# Reading a Binder Interface Against a CutC Homolog, One Replacement at a Time

## The starting design

The target is a copper homeostasis protein, a cutC homolog from Eumetazoa; the sequence used here may be one domain of it. Every structure below is a computed model, and every verdict on binding comes from computed interface scores, not from experiment.

Target sequence: MEVCVDSVQSAINAQAGGASRVELCSNLMEGGTTPSIGLLRVIKSQITIPVFVMIRSRGGDFCYNDLEMEVMKEDLLALKRAGADGFVFGVLTQDGEVNAAACQSLLDIARPCPVTFHRGNNIII

The binder is a minibinder of 64 residues.

Starting binder sequence: MRPESFRLRARNLRTGETTPVEAYRLPDGSFILLFEDDGRMYSFPDRDEMREFARRHRLELEFE

Modelled complex:
Amino acid sequence: MEVCVDSVQSAINAQAGGASRVELCSNLMEGGTTPSIGLLRVIKSQITIPVFVMIRSRGGDFCYNDLEMEVMKEDLLALKRAGADGFVFGVLTQDGEVNAAACQSLLDIARPCPVTFHRGNNIII
Amino acid sequence: MRPESFRLRARNLRTGETTPVEAYRLPDGSFILLFEDDGRMYSFPDRDEMREFARRHRLELEFE
Repeated sequence: MEVCVDSVQSAINAQAGGASRVELCSNLMEGGTTPSIGLLRVIKSQITIPVFVMIRSRGGDFCYNDLEMEVMKEDLLALKRAGADGFVFGVLTQDGEVNAAACQSLLDIARPCPVTFHRGNNIII
Repeated sequence: MRPESFRLRARNLRTGETTPVEAYRLPDGSFILLFEDDGRMYSFPDRDEMREFARRHRLELEFE
């Protein structure tokens, strides 16, 4: 079972409750955005189950401009180096389809970490 | 150039179960597979690497 969390205490509770991994974000009540490196590092020190990190530079749609994509790339690399076990992200075209080229650029940075695609239908504000 | 999208199915050779897969062929010859059952997304630099991935995971990729 995978549990979404946005705090250290929630990650601890998820593991104690039998979760097989956690999906870490910030501001879960607002749909979730990229968490801080500090949050990841402390959670990794407190739990043993895998931590997948959301890469999402802002709320709203999944159609990111070039600068927003650069933020996501920088965050992904930094969180990978900080010990993320995997990543969750999604990038869509204006037509609502998977933006394969943009996803490729993030997948290249994430490798060899596993990636779960997020289509934007999970949590809304 | 826009990536070409197409659908296929991945058959697990150990269980016989199939799952839909959305596939994308990028202009540089690389491939992306999106497995619709668990959301897992993978990229490969070419067709040979994609076929090797399928072999390692005991998957048969069936084009529709």

The binder lays three of its strands against a mixed surface. On the target's side, a helix offers small and nonpolar residues (Ala100, Ala101, Cys103, Leu107) alongside the polar Gln104. Next to it lie strand residues Val115, Thr116 and Phe117, and several arginines ring the site: Arg21, Arg111 and Arg119.

Binder Tyr24, Leu26 and Ile32 cover the helix, with Pro3 touching target Ala100 from a loop. Binder Leu34 rests on target Phe117. Binder Met41 sits centrally, against target Cys103, Leu107 and Phe117. Backbone hydrogen bonds from binder Gly39 and Met41 pair with the backbone of target Phe117 and Val115. Binder Ser43 lies against target Leu107 and hydrogen-bonds to target Arg111 through both its backbone and its side chain.

Each mutant below is compared with the incumbent, the best design so far. Before reading each verdict, try to predict it from the chemistry.

## 1. p.Arg40His

Binder Arg40 is on strand 4, at the edge of the interface. It packs against target Pro114 and Val115, but its positive charge also lies close to that of target Arg21. The replacement is a shorter, aromatic side chain with less positive charge.

The mutant underperforms the incumbent in silico, so Arg40 stays. His40 makes only slight contact with target Arg21, Val115 and Thr116, and the packing on Pro114 is gone. Probably the shorter side chain simply covers less of the target, and easing the charge clash does not make up for it.

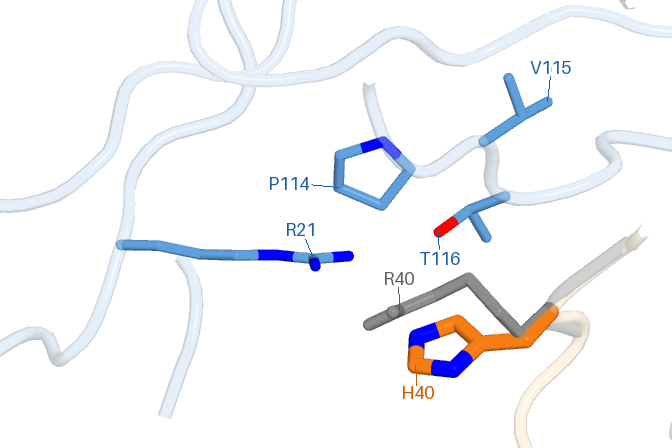
Close-up of p.Arg40His near target Arg21, Pro114, Val115 and Thr116, with the old side chain in gray, the new one in orange and the target's residues in blue. Here and below, any dashes link polar atoms that lie close in one sampled model; the text counts only contacts that most of the models share.

## 2. p.Tyr24Glu + p.Leu26Lys + p.Leu34Phe

Three replacements arrive together. On strand 2, binder Tyr24 covers target Val98 and Ala100, while binder Leu26 covers target Ala101 and Gln104. On strand 3, binder Leu34 rests on target Phe117. Two of these side chains become charged, and the third becomes a larger aromatic.

In the prediction, this mutant comes out far behind the incumbent, which is kept. The model no longer places the binder with confidence, so there are no new contacts to interpret. Putting charges over a largely nonpolar patch is a likely cause, but the three effects cannot be separated.

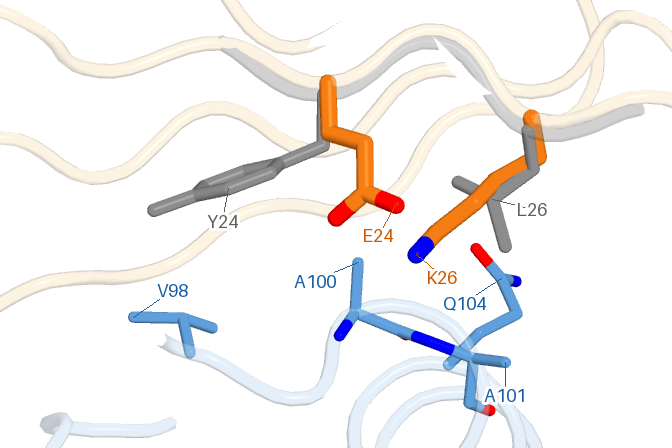
Close-up of p.Leu26Lys and p.Tyr24Glu, laid onto the earlier design's pose, near target Val98, Ala100, Ala101 and Gln104.

## 3. p.Leu34Glu

Here binder Leu34 changes alone. In the incumbent it packs on target Phe117, and the replacement puts a negative charge in its place.

Far behind the incumbent is where this mutant lands in the prediction, and Leu34 is retained. Confidence in the docked pose is lost. The likely reason is that a charged group is a poor partner for the nonpolar ring of target Phe117.

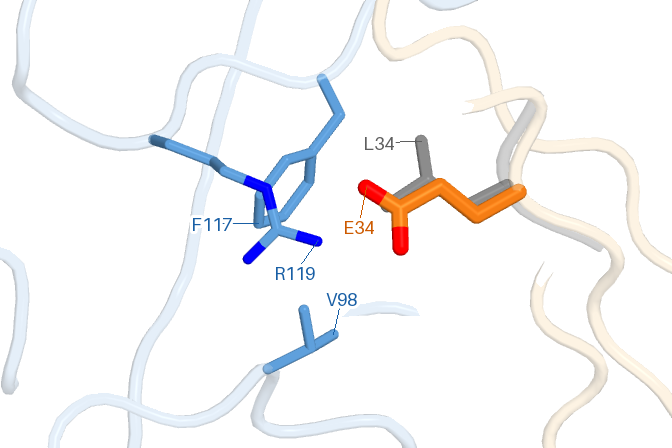
Close-up of p.Leu34Glu, laid onto the earlier design's pose, near target Val98, Phe117 and Arg119.

## 4. p.Ile32Tyr

Binder Ile32, on strand 3, reaches the middle of the helix, touching target Ala100, Gln104 and Leu107. Tyrosine is larger, and it brings a ring and a hydroxyl.

The mutant underperforms the incumbent by a wide margin in silico, so Ile32 remains. Again the model gives no trustworthy placement. Tyrosine may be too bulky for the space isoleucine fills, though without a reliable pose this is only a guess.

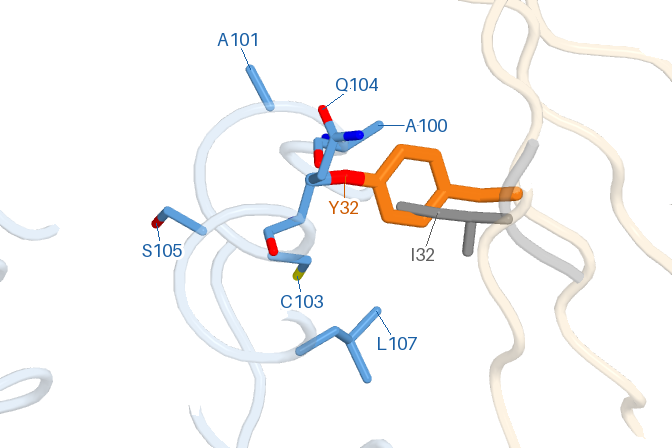
Close-up of p.Ile32Tyr near target Ala100, Ala101, Cys103, Gln104, Ser105 and Leu107.

## 5. p.Leu26Tyr

Binder Leu26 lies against target Ala101 and Gln104. The replacement trades a compact nonpolar side chain for a large aromatic one with a hydroxyl.

This one, too, comes out far behind in the prediction, and the incumbent keeps Leu26. The pose is not confident, so the contacts cannot say whether size or the added polar group is to blame.

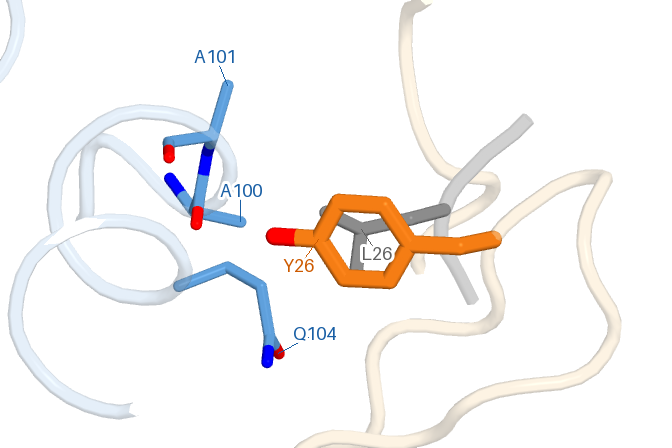
Close-up of p.Leu26Tyr near target Ala100, Ala101 and Gln104.

## 6. p.Met41Tyr

Binder Met41, on strand 4, packs on target Cys103, Leu107 and Phe117, while its backbone hydrogen-bonds to that of target Val115. Tyrosine replaces a flexible, nonpolar side chain with a rigid ring bearing a hydroxyl.

In silico the mutant underperforms the incumbent by a large margin, and Met41 stays. The predicted complex loses its confident arrangement. A rigid, more polar side chain probably suits this crowded nonpolar spot less well than methionine.

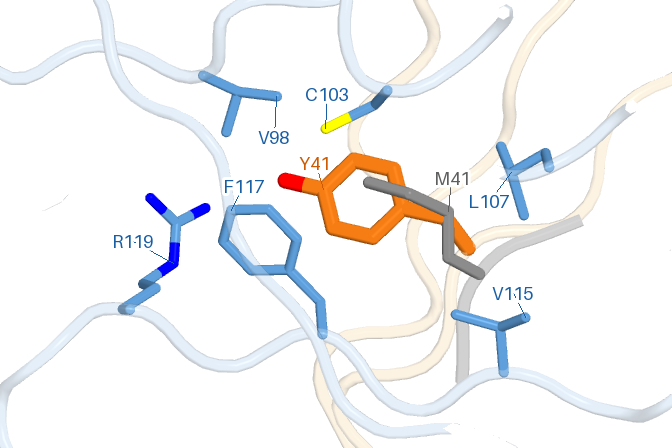
Close-up of p.Met41Tyr, laid onto the earlier design's pose, near target Val98, Cys103, Leu107, Val115, Phe117 and Arg119.

## 7. p.Leu26Phe

Position 26 returns, with binder Leu26 still on target Ala101 and Gln104. Phenylalanine has the ring of tyrosine without the hydroxyl.

The mutant outperforms the incumbent in silico and becomes the new incumbent, carrying Phe26. The ring now touches target Ala100 as well as Ala101 and Gln104, although binder Pro3 loses its own contact with Ala100. The larger nonpolar surface likely helps. Since tyrosine fares so differently here, the hydroxyl, more than the ring, looks like the problem.

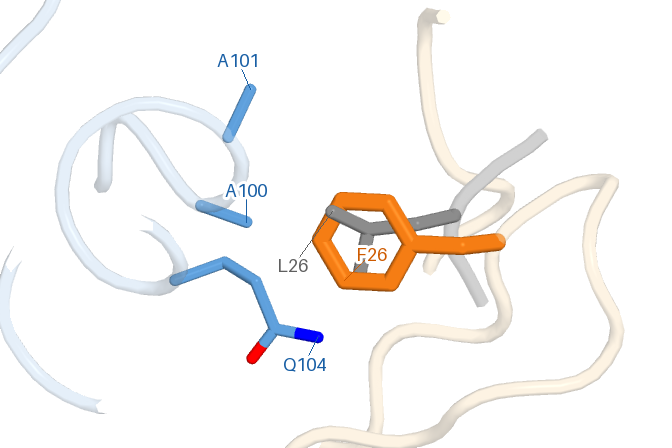
Close-up of p.Leu26Phe near target Ala100, Ala101 and Gln104.

## 8. p.Phe26Val

The new binder Phe26 covers target Ala100, Ala101 and Gln104. Valine is also nonpolar, but much smaller.

Valine comes out behind in the prediction, so Phe26 is carried forward. Val26 keeps target Ala100 and Gln104 but gives up Ala101. Elsewhere, binder Ser30 loses a hydrogen bond to target Gln104 and binder Ser43 loses its packing on target Leu107, while binder Met41 gains contact with target Phe89. The smaller side chain probably leaves the helix less well covered.

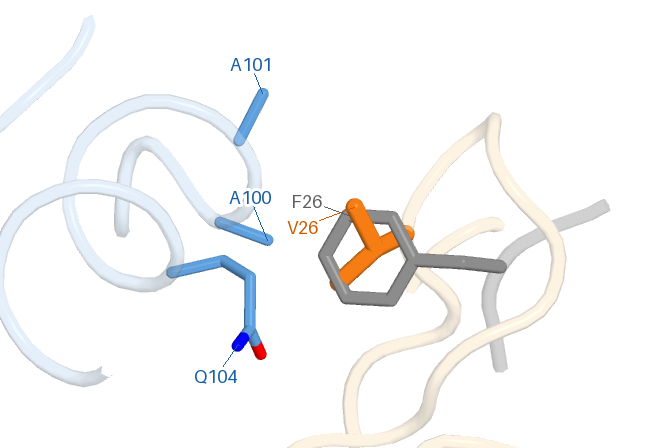
Close-up of p.Phe26Val near target Ala100, Ala101 and Gln104.

## 9. p.Tyr24Phe + p.Phe26Tyr + p.Leu34Ile

Before the change, binder Tyr24 packs on target Val98 and Ala100, binder Phe26 on target Ala100, Ala101 and Gln104, and binder Leu34 on target Phe117. One hydroxyl is removed, another is added, and a leucine becomes its branched isomer.

The combination underperforms the incumbent badly in silico, and none of it is kept. Yet the contacts look respectable. Phe24 keeps its partners, Tyr26 keeps its packing and adds side-chain hydrogen bonds to the backbone of target Ala100 and Ala101, and Ile34 touches target Val98 as well as Phe117. Binder Glu22 gains a salt bridge with target Arg119, and Met41 reaches target Phe89. On the debit side, Ser30 loses its hydrogen bond to target Gln104, and Arg40 moves away from target Arg21. These contacts do not explain so large a drop.

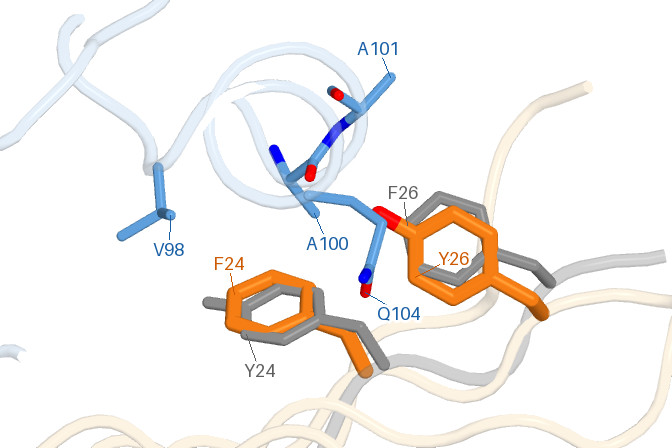
Close-up of p.Phe26Tyr and p.Tyr24Phe near target Val98, Ala100, Ala101 and Gln104.

## 10. p.Ser43Thr

Binder Ser43, on strand 4, packs on target Leu107 and hydrogen-bonds to target Arg111. Threonine keeps the hydroxyl and adds a methyl group.

The mutant runs level with the incumbent in the prediction, and Ser43 is retained. Thr43 still packs on target Leu107, but its hydrogen bond now goes to target Gln104 instead of Arg111. One polar contact seems to have been exchanged for another of similar worth.

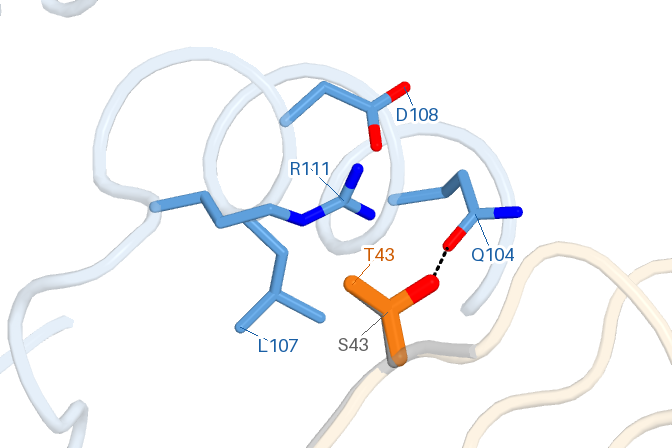
Close-up of p.Ser43Thr near target Gln104, Leu107, Asp108 and Arg111.

## 11. p.Phe26Tyr + p.Ile32Thr + p.Ser43Trp

Binder Phe26 covers target Ala100, Ala101 and Gln104. Binder Ile32 packs on target Gln104 and Leu107, and binder Ser43 contacts target Leu107 and Arg111. The replacements add a hydroxyl, swap a nonpolar side chain for a smaller polar one, and put a very large ring where a small residue sat.

The verdict is a large shortfall against the incumbent in silico, and all three original residues stay. No reliable pose emerges. Lost nonpolar cover at 32 and excess bulk at 43 are both plausible causes, but nothing here isolates either.

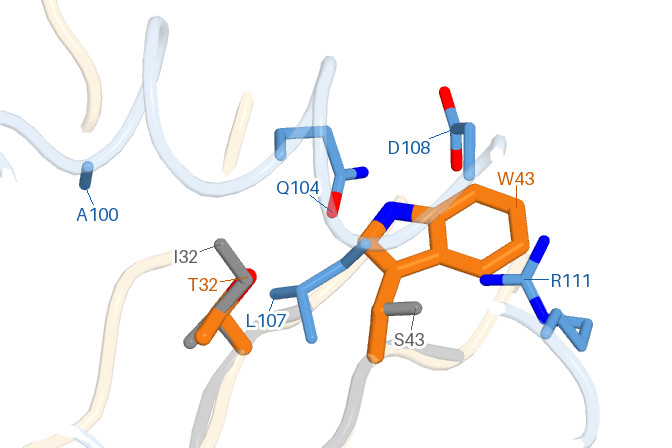
Close-up of p.Ser43Trp and p.Ile32Thr, laid onto the earlier design's pose, near target Ala100, Gln104, Leu107, Asp108 and Arg111.

## 12. p.Ser43Ala

Binder Ser43 again packs on target Leu107 and hydrogen-bonds to target Arg111. Alanine is similar in size but has no hydroxyl.

The mutant comes out behind in the prediction, and Ser43 holds its place. Ala43 still packs on target Leu107, but the hydrogen bond to target Arg111 disappears. A hydroxyl therefore seems useful here, in keeping with the even showing of threonine.

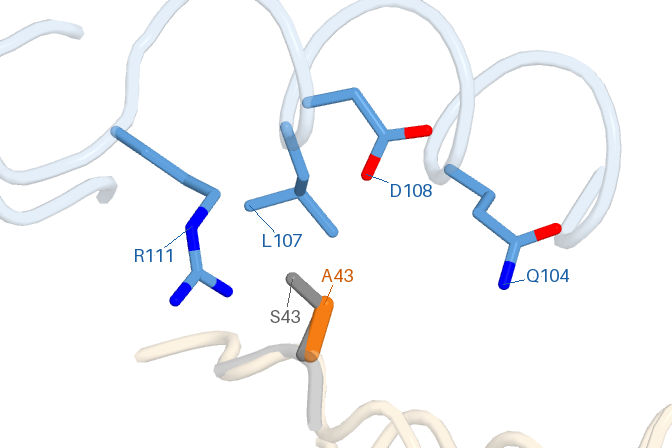
Close-up of p.Ser43Ala near target Gln104, Leu107, Asp108 and Arg111.

## 13. p.Tyr24Trp

Binder Tyr24 packs on target Val98 and Ala100. Tryptophan offers a larger aromatic surface.

This mutant outperforms the incumbent in silico, and Trp24 is carried forward alongside Phe26. Trp24 touches the same two target residues, while binder Glu22 gains a salt bridge with target Arg119. Broader nonpolar cover may be the reason, but the contacts cannot separate it from the new salt bridge.

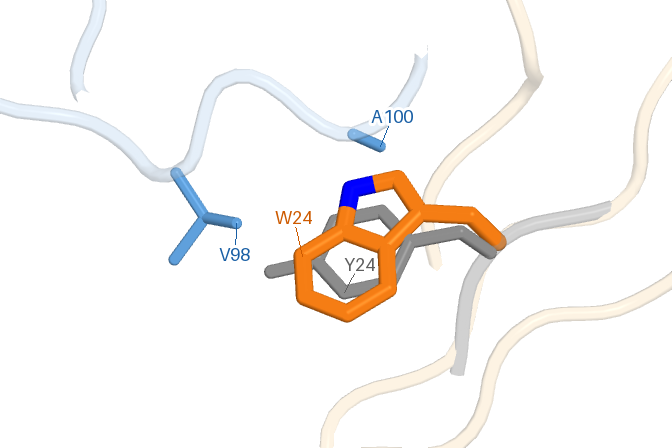
Close-up of p.Tyr24Trp near target Val98 and Ala100.

## 14. p.Gly39His + p.Ser43Thr + p.Pro45Asp

Binder Gly39 forms a backbone hydrogen bond with the backbone of target Phe117. Binder Ser43 packs on target Leu107, and binder Pro45, in a loop, has no steady contact with the target. The last replacement introduces a negative charge in a region where target Arg111 is nearby.

The mutant comes out ahead in the prediction, so His39, Thr43 and Asp45 all join the incumbent. His39 preserves the backbone pairing. Thr43 hydrogen-bonds to target Gln104 and packs on target Leu107 and Arg111. Asp45 forms a salt bridge with target Arg111, as does binder Glu49, and binder Ile32 now also touches target Cys103. Opposite charges meeting at Arg111 probably help, but the gain belongs to the trio, not to any one member.

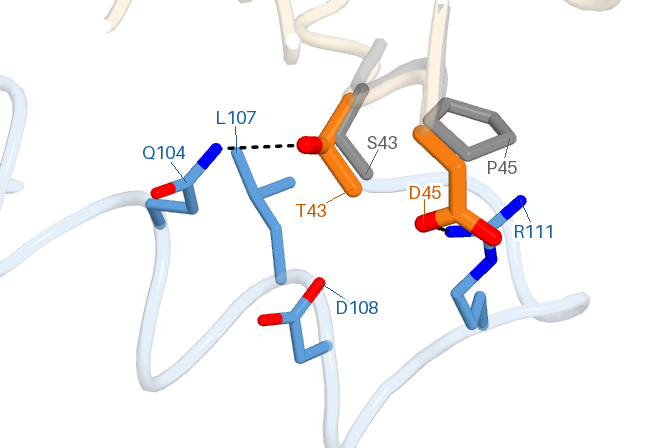
Close-up of p.Ser43Thr and p.Pro45Asp near target Gln104, Leu107, Asp108 and Arg111.

## 15. p.Leu34Asp

Binder Leu34 still packs on target Phe117. Aspartate is shorter than the glutamate tried earlier, with the same negative charge.

The mutant underperforms the incumbent by a large margin in silico, and Leu34 remains. Once more the confident pose is lost. Both acids fail in the model at this position, which suggests that charge beside target Phe117 is the trouble, whatever the side chain's length.

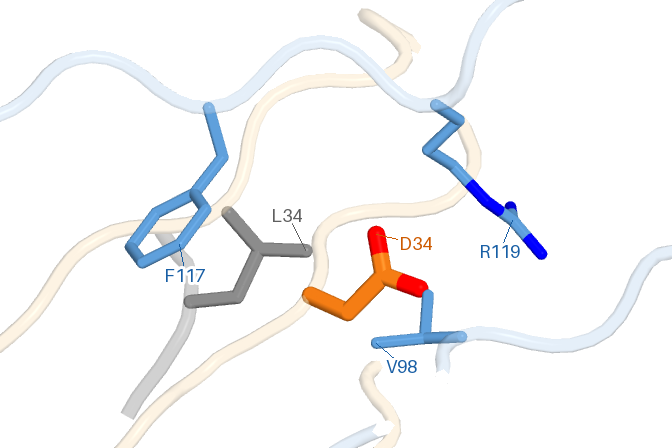
Close-up of p.Leu34Asp near target Val98, Phe117 and Arg119.

## 16. p.Asp38Glu + p.Arg40Gln + p.Asp45Glu

Binder Asp38 makes marginal contact with target Thr116. Binder Arg40 now packs on target Phe52 and hydrogen-bonds to target Thr116, still near the like charge of target Arg21. Binder Asp45 holds its salt bridge with target Arg111. Two replacements lengthen an acid; the third removes a positive charge.

Together they come out behind in the prediction, and the incumbent is unchanged. Glu38 and Glu45 reproduce the earlier contacts, but Gln40 only grazes target Val115, and binder Glu22 now lies near the like charge of target Glu97. The lost contacts at position 40 are a likely contributor, though the edits were not tested apart.

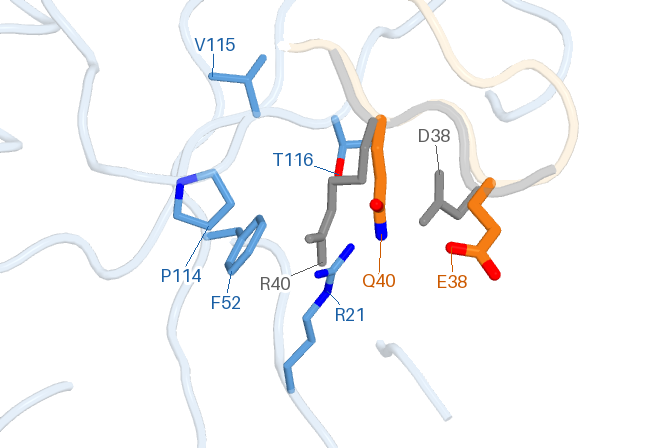
Close-up of p.Arg40Gln and p.Asp38Glu near target Arg21, Phe52, Pro114, Val115 and Thr116.

## 17. p.Trp24Lys + p.Arg40Tyr + p.Glu49Tyr

Binder Trp24 packs on target Val98 and Ala100. Binder Arg40 contacts target Phe52 and Thr116 near target Arg21, and binder Glu49, on the helix, forms a salt bridge with target Arg111. The replacements put a charge in place of the large ring and rings in place of the two charged residues.

The mutant falls far behind the incumbent in silico, and all three residues stay. The model offers no dependable pose. Losing nonpolar cover at 24 and the acid at 49 could each hurt, but the set cannot be untangled.

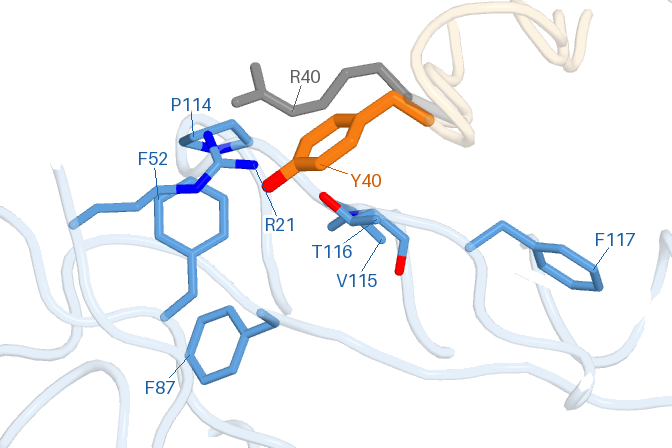
Close-up of p.Arg40Tyr, laid onto the earlier design's pose, near target Arg21, Phe52, Phe87, Pro114, Val115, Thr116 and Phe117.

## The final design

The overall best is the incumbent from mutant 14. It differs from the start by p.Tyr24Trp + p.Leu26Phe + p.Gly39His + p.Ser43Thr + p.Pro45Asp, and it outperforms the starting design by a large margin in silico.

Final binder sequence: MRPESFRLRARNLRTGETTPVEAWRFPDGSFILLFEDDHRMYTFDDRDEMREFARRHRLELEFE

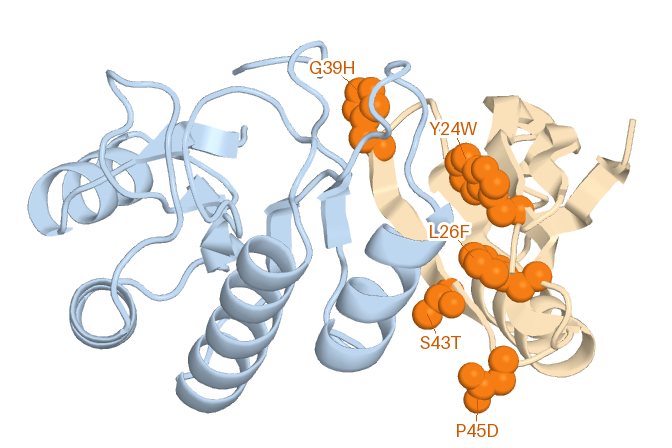
The whole final complex, with the target in pale blue, the binder in pale orange, and the side chains that differ from the start shown as orange spheres.

## What this target wants from a binder

The predictions favor a nonpolar core with polar and charged contacts around it. Over the target's helix, binder position 26 does best with phenylalanine: valine is predicted to be weaker, and tyrosine fares poorly alone and in both combinations that include it. Position 24 favors a large aromatic, with tryptophan ahead of tyrosine; the charged residues tried there appear only in failing combinations. At 32, isoleucine is the safest choice. Tyrosine alone is strongly disfavored, and threonine was tried only in company.

Against target Phe117, position 34 favors leucine and should not carry an acid. Phenylalanine and isoleucine remain unresolved there, since neither was tried alone. Position 41 favors methionine over tyrosine, and the backbone pairing of 39 and 41 with the target's strand persists into the final model.

Around the rim, position 43 favors a small side chain with a hydroxyl, serine or threonine, over alanine. Acids at 45 and 49 can face target Arg111, and Glu22 can meet target Arg119, although no single replacement proves the worth of any of these salt bridges. Arginine at 40 is worth keeping despite its neighbor Arg21: histidine alone is predicted to be worse, and glutamine and tyrosine appear only in losing sets. Above all, the predictions advise against placing charge over the nonpolar core, and against trusting added hydrogen bonds to make up for a poorer fit.